Varying a minibinder against a potential acrAB operon repressor

The target is a potential acrAB operon repressor from Mycobacteriales.

Target sequence: MASKAAGQRRRPTQERAKATREHILDTAARLFGERGIANTSTNRIAADAGMSIGTVYRYFSDRTVIVEELLARLLENIEKRATESIFDRSDASMHELTARLLNSIAEELVANALLVRALVAGVQFYSSGIPEFEPRLRLLIKVLLIQVLGPGDDHEYDVMTFVMINTGFSAVLRASAIEFDERQRREAIDMTAHMIGDWIEAEAARRSGAGAPVPRLR

Starting binder sequence: MREKLIKKLEKIAKDPSLPQSVRMWAEKAIERVKEGNLSDLLFKYLLDALESTDDPGVIENIAIQI

Computed backbone of the complex, before any changes:
């Protein structure tokens, strides 16, 4: 441990450079959350991270790049959690799967709540990150729907996925960003999951009509 | 996981028992997988989805999304 701390030899390895980069990002995320993005300069980030401004500039050309990389990191973690949450679905109802998905996203948002609020308040969340993130979430959701509902019209699946994302993700994002306490947030997410799960189960029943197993009736 | 998904899609693309449309979409999906920035876990998810079904319509719909 001491050798790595004393390893400020000014010749970083890949792992050392990655650690330094992450330290700058973590420092920036905290300051952006505490002070807002507009009130946080790269000089402030460098000072609080315990390094020179020149060192920060070696990793990030300006504050905008830092913001974009923090958003990308947040969305990457959300995608990972979302995919993990529904990977093993062998024994879950659609309500349970939807609830696991929404709660996994909420956990990441809550763990970064101050940064999330700063990014949403600054519109960076919608202008910089969502266009690249949504196609991946769409892929995850559409494939899940195809597996549950079977073969179908691609346009219809596009519309269903649009509705699920805009209701489910919006509910989680807003429940994580407003003045709900933890219980209220969990209840809102569960109610959303119930609404979405019941909708999908009803659609599965309508399409199967007579033969295909319905994923879950209750 | 990228390589395993590509192998699965190649097997689908060359399976003469599947409709031509399914084989065509599998071939297109191979190129997108090679070029895509999907996570290794999402590649695994897609592979699992393709391995979970023999229904040509489901396979086609999944390949279209890739």
């Amino acid at each position: 441990m001491a050798s790595k701390a004393a390893g400020q030899r000014r010749r970083p390895t890949q792992e050392r450079a990655k650690a330094t980069r992450e330290h700058i990002l973590d420092t920036a995320a905290r300051l952006f959350g505490e002070r807002g993005i507009a009130n946080t300069s790269t000089n402030r980030i460098a000072a609080d991270a315990g390094m020179s401004i020149g060192t920060v500039y070696r990793y990030f050309s300006d504050r905008t790049v830092i913001v974009e990389e923090l958003l990308a990191r947040l969305l990457e973690n959300i995608e990972k959690r979302a995919t993990e949450s529904i990977f093993d679905r062998s024994d879950a109802s659609m309500h349970e799967l939807t609830a696991r998905l929404l709660n996994s996203i909420a956990e990441e948002l809550v763990a970064n709540a101050l940064l999330v609020r700063a990014l949403v308040a600054g519109v960076q969340f919608y202008s910089s990150g969502i266009p690249e993130f949504e196609p991946r979430l769409r892929l995850l959701i559409k494939v899940l729907l195809i597996q549950v509902l079977g073969p179908g019209d691609d346009h219809e699946y596009d519309v269903m996925t649009f509705v699920m994302i805009n209701t489910g993700f919006s509910a989680v994002l807003r429940a994580s960003a407003i003045e709900f306490d933890e219980r209220q947030r969990r209840e809102a997410i569960d109610m959303t999951a119930h609404m979405i799960g019941d909708w999908i189960e009803a659609e599965a029943a309508r399409r199967s009509g007579a033969g295909a197993p319905v994923p879950r009736l209750r | 996981m990228r390589e395993k998904l590509i192998k699965k899609l190649e097997k689908i693309a060359k399976d003469p028992s599947l409709p031509q449309s399914v084989r065509m979409w599998a071939e297109k999906a191979i190129e997108r997988v090679k070029e895509g920035n999907l996570s290794d876990l999402l590649f695994k998810y897609l592979l699992d989805a393709l391995e979970s079904t023999d229904d040509p319509g489901v396979i086609e719909n999944i390949a279209i999304q890739i």

All structures and binding outcomes described here are computed predictions, not laboratory measurements.

The first candidate puts methionine in place of the binder's Tyr45 and isoleucine in place of Asp55. Tyr45, in helix 3, lies against target Thr83, Ile86, Phe87, Leu140 and Val143 and hydrogen-bonds to the target backbone, while Asp55, in a loop, touches target Pro151. The predicted effect is strongly negative. No reliable bound arrangement emerges, and the blame cannot be divided between the mutations.

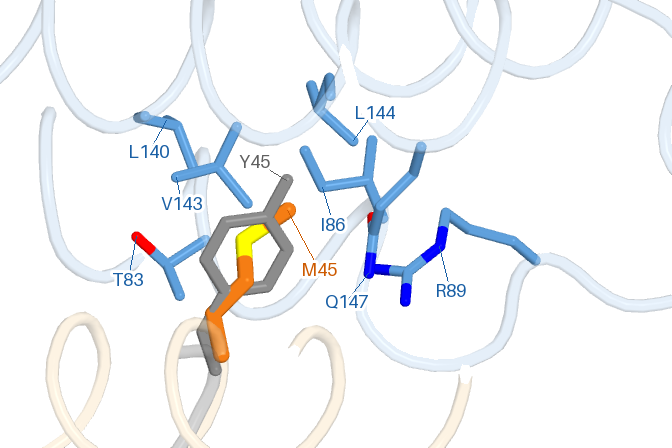
Methionine (orange) in place of Tyr45 (gray), with target residues including Ile86, Leu140 and Val143 in blue. Each close-up shows one of several predicted models, with close polar atoms joined by dashes; some don't hold up in repeat predictions, and the text doesn't count them.

Next come glutamate in place of Lys44, methionine in place of Leu46 and aspartate in place of Gly57. In helix 3, Lys44 touches target Phe87 and Leu46 touches target Leu139; in helix 4, Gly57 grazes target Pro151. This candidate scores far above the start and becomes the incumbent. Glu44 keeps the Phe87 contact, Asp57 rests on Pro151, and Met46 spans target Leu139 and Val143. The backbones of binder Asn37 and Ser39 gain hydrogen bonds to target Arg136 and Glu79, respectively. Flexible methionine may cover the hydrophobic patch better, though its contribution is not isolated.

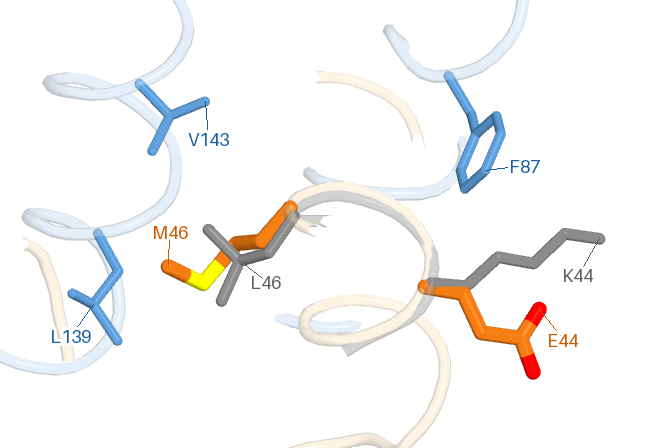
Methionine in place of Leu46 and glutamate in place of Lys44, beside target Phe87, Leu139 and Val143.

Serine in place of Leu41 is combined with valine in place of Gln65 and tyrosine in place of Ile66. Leu41 contacts target Thr83, Glu84 and Phe87, Gln65 hydrogen-bonds to target Lys142 and Asp154, and the terminal Ile66 brushes target Leu139. The result is a much poorer predicted binder, with no dependable placement. Losing leucine's nonpolar surface is one possible cause.

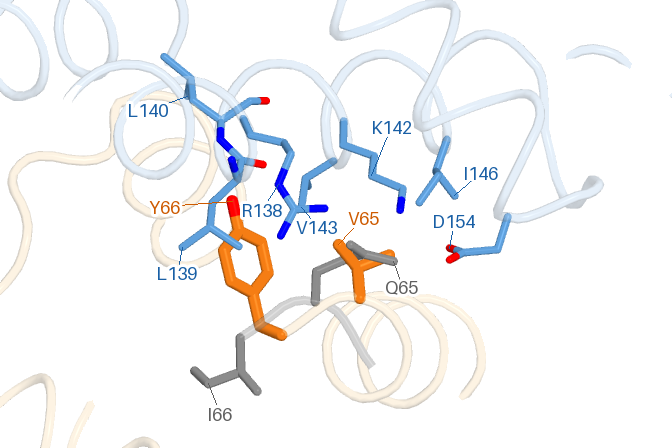
Valine in place of Gln65 and tyrosine in place of Ile66, overlaid on the incumbent's pose near target Leu139, Lys142 and Asp154.

Around the start of helix 4, a candidate has leucine in place of both Asp55 and Asp57, and phenylalanine in place of Val58. The old residues all meet target Pro151, Asp55 only faintly, and Val58 also meets target Gly150. These mutations are predicted to impair binding severely. The binder's position becomes uncertain, perhaps because this target loop cannot accommodate the extra bulk.

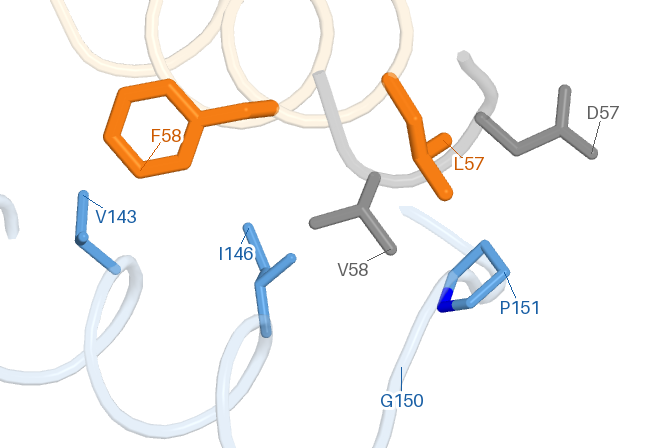
Phenylalanine in place of Val58 and leucine in place of Asp57, overlaid on the incumbent's pose near target Gly150 and Pro151.

Leucine in place of Ala49 changes a helix 3 residue that sits against target Gln147. It is predicted to destabilize the complex greatly. Leu49 still reaches Gln147, but binder Glu44 and Asp48 lose touch with target Phe87, suggesting that the larger side chain shifts the helix.

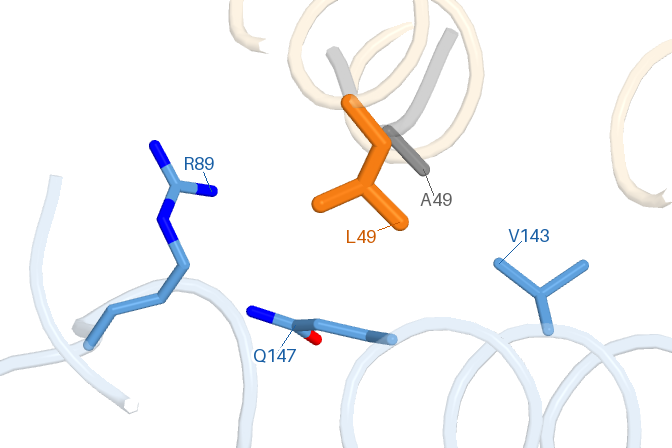
Leucine in place of Ala49, beside target Arg89, Val143 and Gln147.

Another candidate carries asparagine in place of Leu41, threonine in place of Ala49 and arginine in place of Gln65. On the target, Leu41 covers Thr83, Glu84 and Phe87, Ala49 meets Gln147, and Gln65 bonds to Lys142 and Asp154. It scores far below the incumbent and has no trustworthy pose. Polarity at 41, branching at 49 or a positive charge near target Lys142 could each contribute.

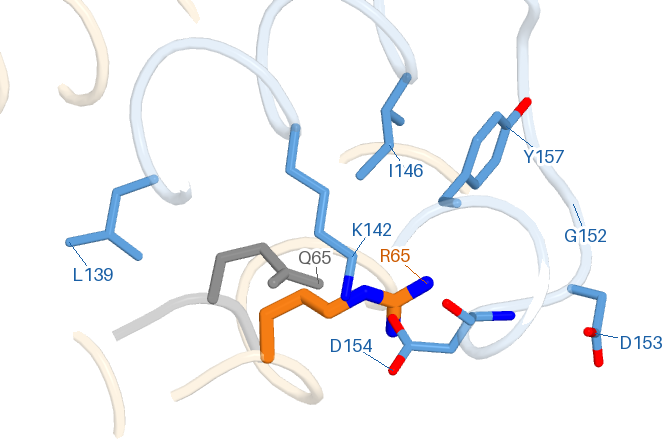
Arginine in place of Gln65, overlaid on the incumbent's pose near target Lys142 and Asp154.

Serine in place of Gln65 shortens the helix 4 side chain that hydrogen-bonds to target Lys142 and Asp154. The predicted effect is positive, making this the incumbent. Ser65 touches Lys142 without those bonds, binder Ile64 now reaches Asp154, and Tyr45 leaves target Thr83. The glutamine's bonds appear dispensable, and a smaller residue may let the helix end settle closer.

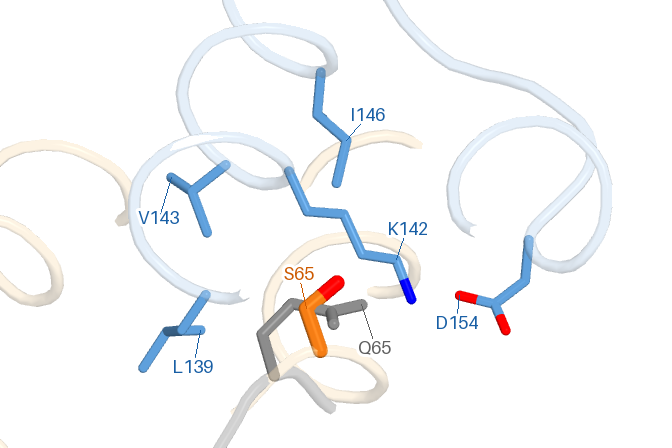
Serine in place of Gln65, beside target Lys142 and Asp154.

Valine in place of Tyr45 arrives with serine in place of Asn61. Tyr45 now lies against target Phe87, Leu140 and Val143 and hydrogen-bonds to target Gln147; Asn61, in helix 4, touches target Ile146 and bonds to the backbone of target Gly152. This is a far poorer predicted binder. Val45 retains only Leu140 and Ser61 only Ile146. Both side chains seem too short, and a new salt bridge from binder Asp48 to target Arg89 does not compensate.

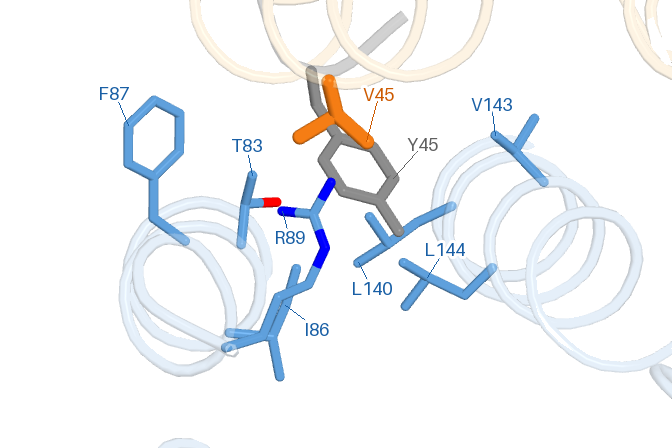
Valine in place of Tyr45, beside target Phe87, Leu140 and Val143.

Glycine in place of Asp57 and alanine in place of Ser65 alter residues touching target Pro151 and Lys142, respectively. The pair is predicted to improve binding and is carried forward. Ala65 stays against Lys142, the restored Gly57 only skims Pro151, and binder Asp55 and Leu38 gain contacts with target Pro151 and Glu79. Alanine's preference for helices may help, though either mutation could be responsible. Asp57 is evidently not needed to sustain the earlier gain.

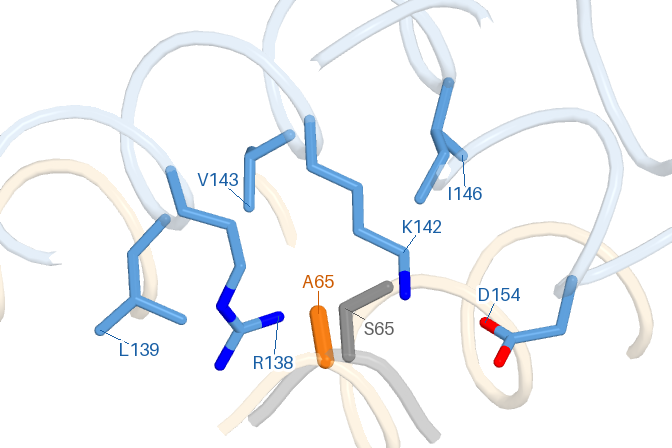
Alanine in place of Ser65, beside target Lys142, Ile146 and Asp154.

The next mutations are asparagine in place of Leu38, a loop residue touching target Glu79 and Arg136, and threonine in place of Tyr45, which covers target Phe87, Leu140 and Val143. Their predicted effect is sharply negative, leaving the docking uncertain. Both trade nonpolar surface for smaller polar groups, which probably cover the target less well.

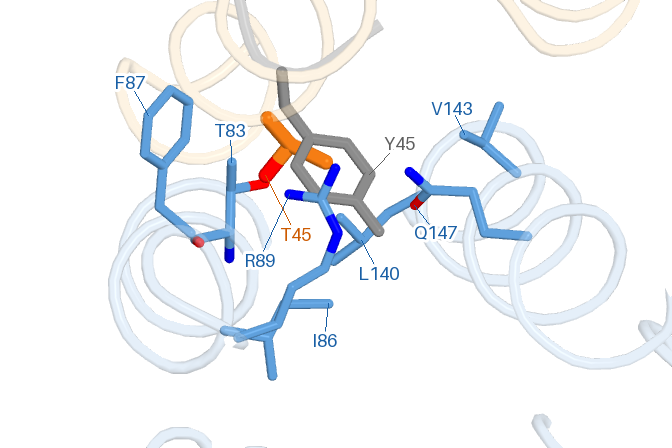
Threonine in place of Tyr45, overlaid on the incumbent's pose near target Phe87, Leu140 and Val143.

Tyrosine in place of Met46 is joined by tryptophan in place of Ser52 and asparagine in place of Ile64. Met46 contacts target Leu139 and Val143, Ser52 has no consistent partner, and Ile64 meets target Asp154. The candidate scores far below the incumbent. Without a reliable complex, contacts cannot explain why, though a rigid ring might fit poorly where methionine can bend.

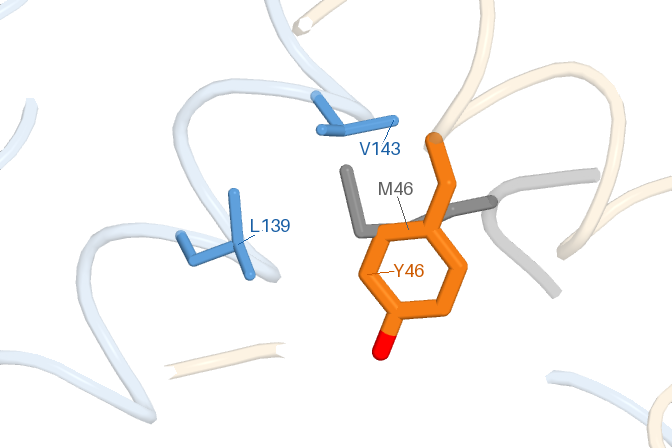
Tyrosine in place of Met46, beside target Leu139 and Val143.

Glutamine in place of Tyr45, on its own, replaces the ring that rests on target Phe87, Leu140 and Val143. It is predicted to destabilize the complex markedly. Gln45 makes only glancing contacts, and binder Asn37 and Ser39 lose their backbone hydrogen bonds to the target. A polar amide is probably a poor match for this largely hydrophobic patch.

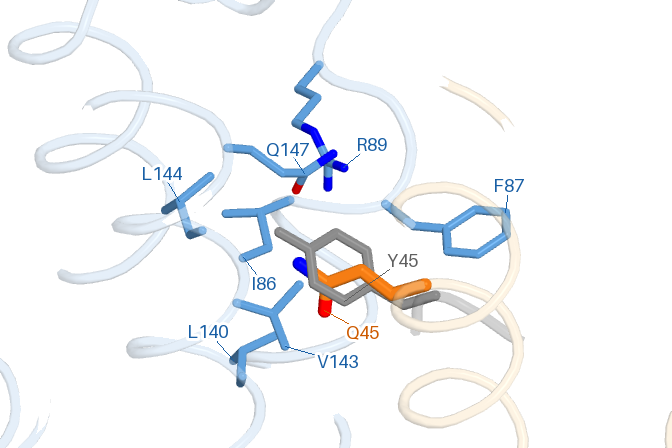
Glutamine in place of Tyr45, beside target Phe87, Leu140 and Gln147.

Methionine in place of Tyr45, now alone, removes the same ring and its hydrogen bond to target Gln147. The predicted effect is roughly neutral, and the incumbent keeps tyrosine. Met45 nestles against target Ile86, Phe87, Arg89 and Leu140, while binder Ile62 loses target Val143. Nonpolar reach thus seems to matter more than the ring or its hydroxyl. This casts suspicion on Ile55 in the first candidate, although the surrounding sequence differs.

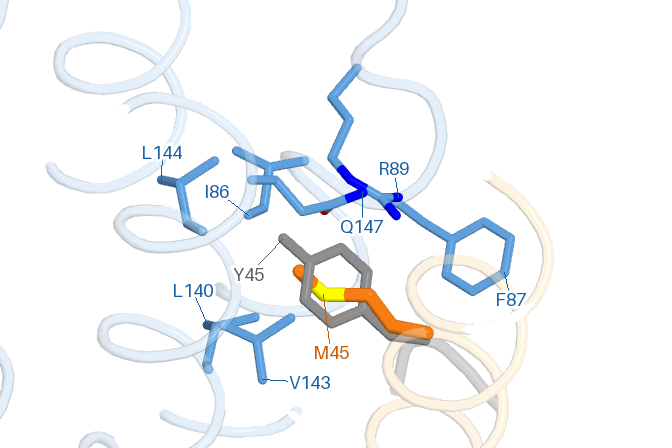
Methionine in place of Tyr45, beside target Ile86, Phe87, Arg89 and Leu140.

A further candidate has histidine in place of Asn37, leucine in place of Ser39 and glutamine in place of Ala49. Asn37's backbone bonds to target Arg136, Ser39 bonds to target Glu79 and touches target Lys80, and Ala49 meets target Gln147. It is a much poorer predicted binder, with no convincing pose. Leucine cannot supply serine's side-chain hydrogen bond, and glutamine may crowd position 49.

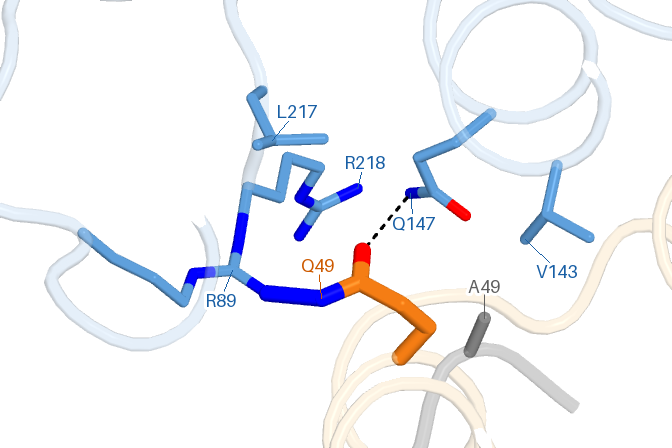
Glutamine in place of Ala49, beside target Arg89, Val143 and Gln147.

Methionine in place of Glu44, tryptophan in place of Asp48 and tyrosine in place of Ala65 come together. On the target, the old residues touch Phe87, Arg89 (lightly) and Lys142, respectively. The combination is predicted to impair binding heavily, and the binder cannot be placed with confidence. Bulk at 65 is a plausible cause, but the other mutations may share the blame.

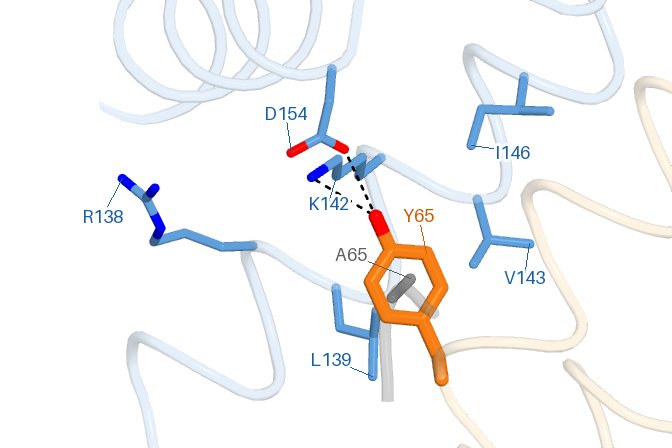
Tyrosine in place of Ala65, beside target Leu139, Lys142 and Asp154.

Phenylalanine in place of Leu38 and asparagine in place of Tyr45 revisit the loop contact with target Glu79 and Arg136 and the helix contact with target Phe87, Leu140 and Val143. The predicted effect is large and negative. Phe38 lies against target Arg136 and Leu139, while Asn45 hardly reaches its neighbors. This resembles glutamine at 45, though Phe38 may also carry a cost.

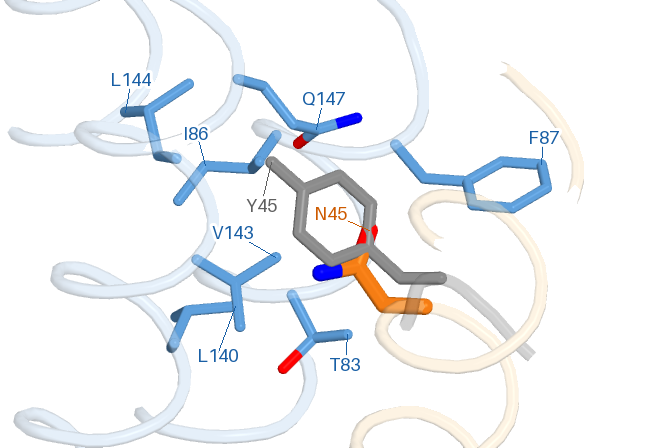
Asparagine in place of Tyr45, beside target Thr83, Phe87, Leu140 and Val143.

Tryptophan in place of Ala49 sets a double ring where a methyl group meets target Gln147. The candidate scores far below the incumbent. Trp49 reaches target Val143, Ile146 and Gln147, but binder Ser39, Leu42 and Tyr45 lose target Lys80, Glu79 and Leu140, respectively. As with leucine here, added bulk seems to pry other parts of the interface apart.

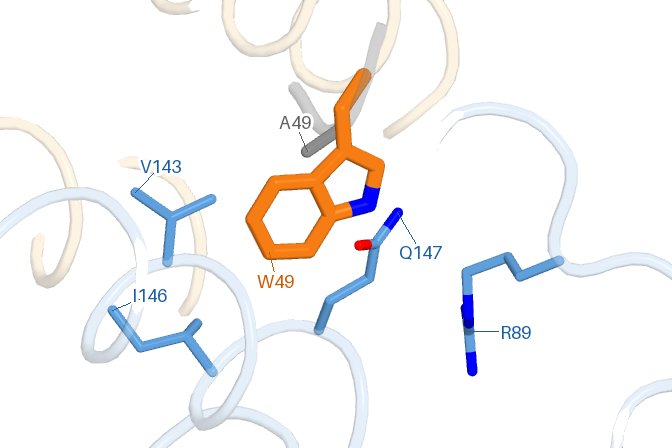
Tryptophan in place of Ala49, beside target Val143, Ile146 and Gln147.

The best design overall has glutamate in place of Lys44, methionine in place of Leu46 and alanine in place of Gln65. It is a far better predicted binder than the start, with a confidently modelled interface.

Final binder sequence: MREKLIKKLEKIAKDPSLPQSVRMWAEKAIERVKEGNLSDLLFEYMLDALESTDDPGVIENIAIAI

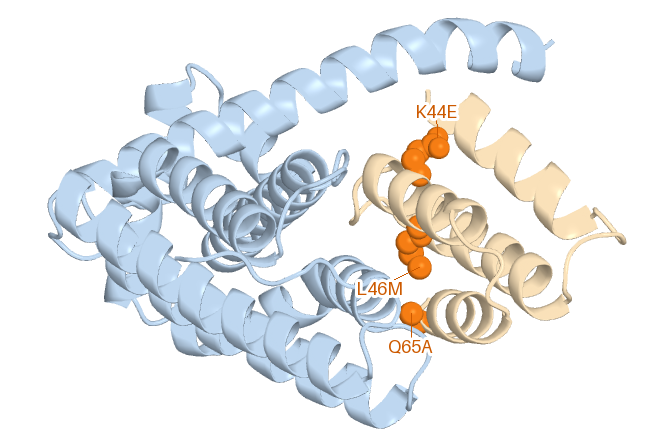
The whole final complex, with the target pale blue, the binder pale orange and side chains that differ from the start as orange spheres.

The predictions favor a binder whose helix 3 lays nonpolar side chains, Leu41, Leu42, Tyr45 and Met46, across target Phe87, Leu139, Leu140 and Val143. Position 45 appears to need a large, mostly nonpolar residue, either tyrosine or methionine. Small residues are preferred at 49, where alanine faces target Gln147, and at 65, where alanine or serine faces target Lys142.

Around this core, the best model keeps hydrogen bonds from binder loop 37 to 39 to target Glu79 and Arg136, and sets binder Val58, Asn61 and Ile62 along the target stretch from Val143 to Gly152, though none of these binder positions is tested alone. The predictions argue against short or polar replacements for Tyr45 and against extra bulk at 49, even when that bulk adds contacts of its own.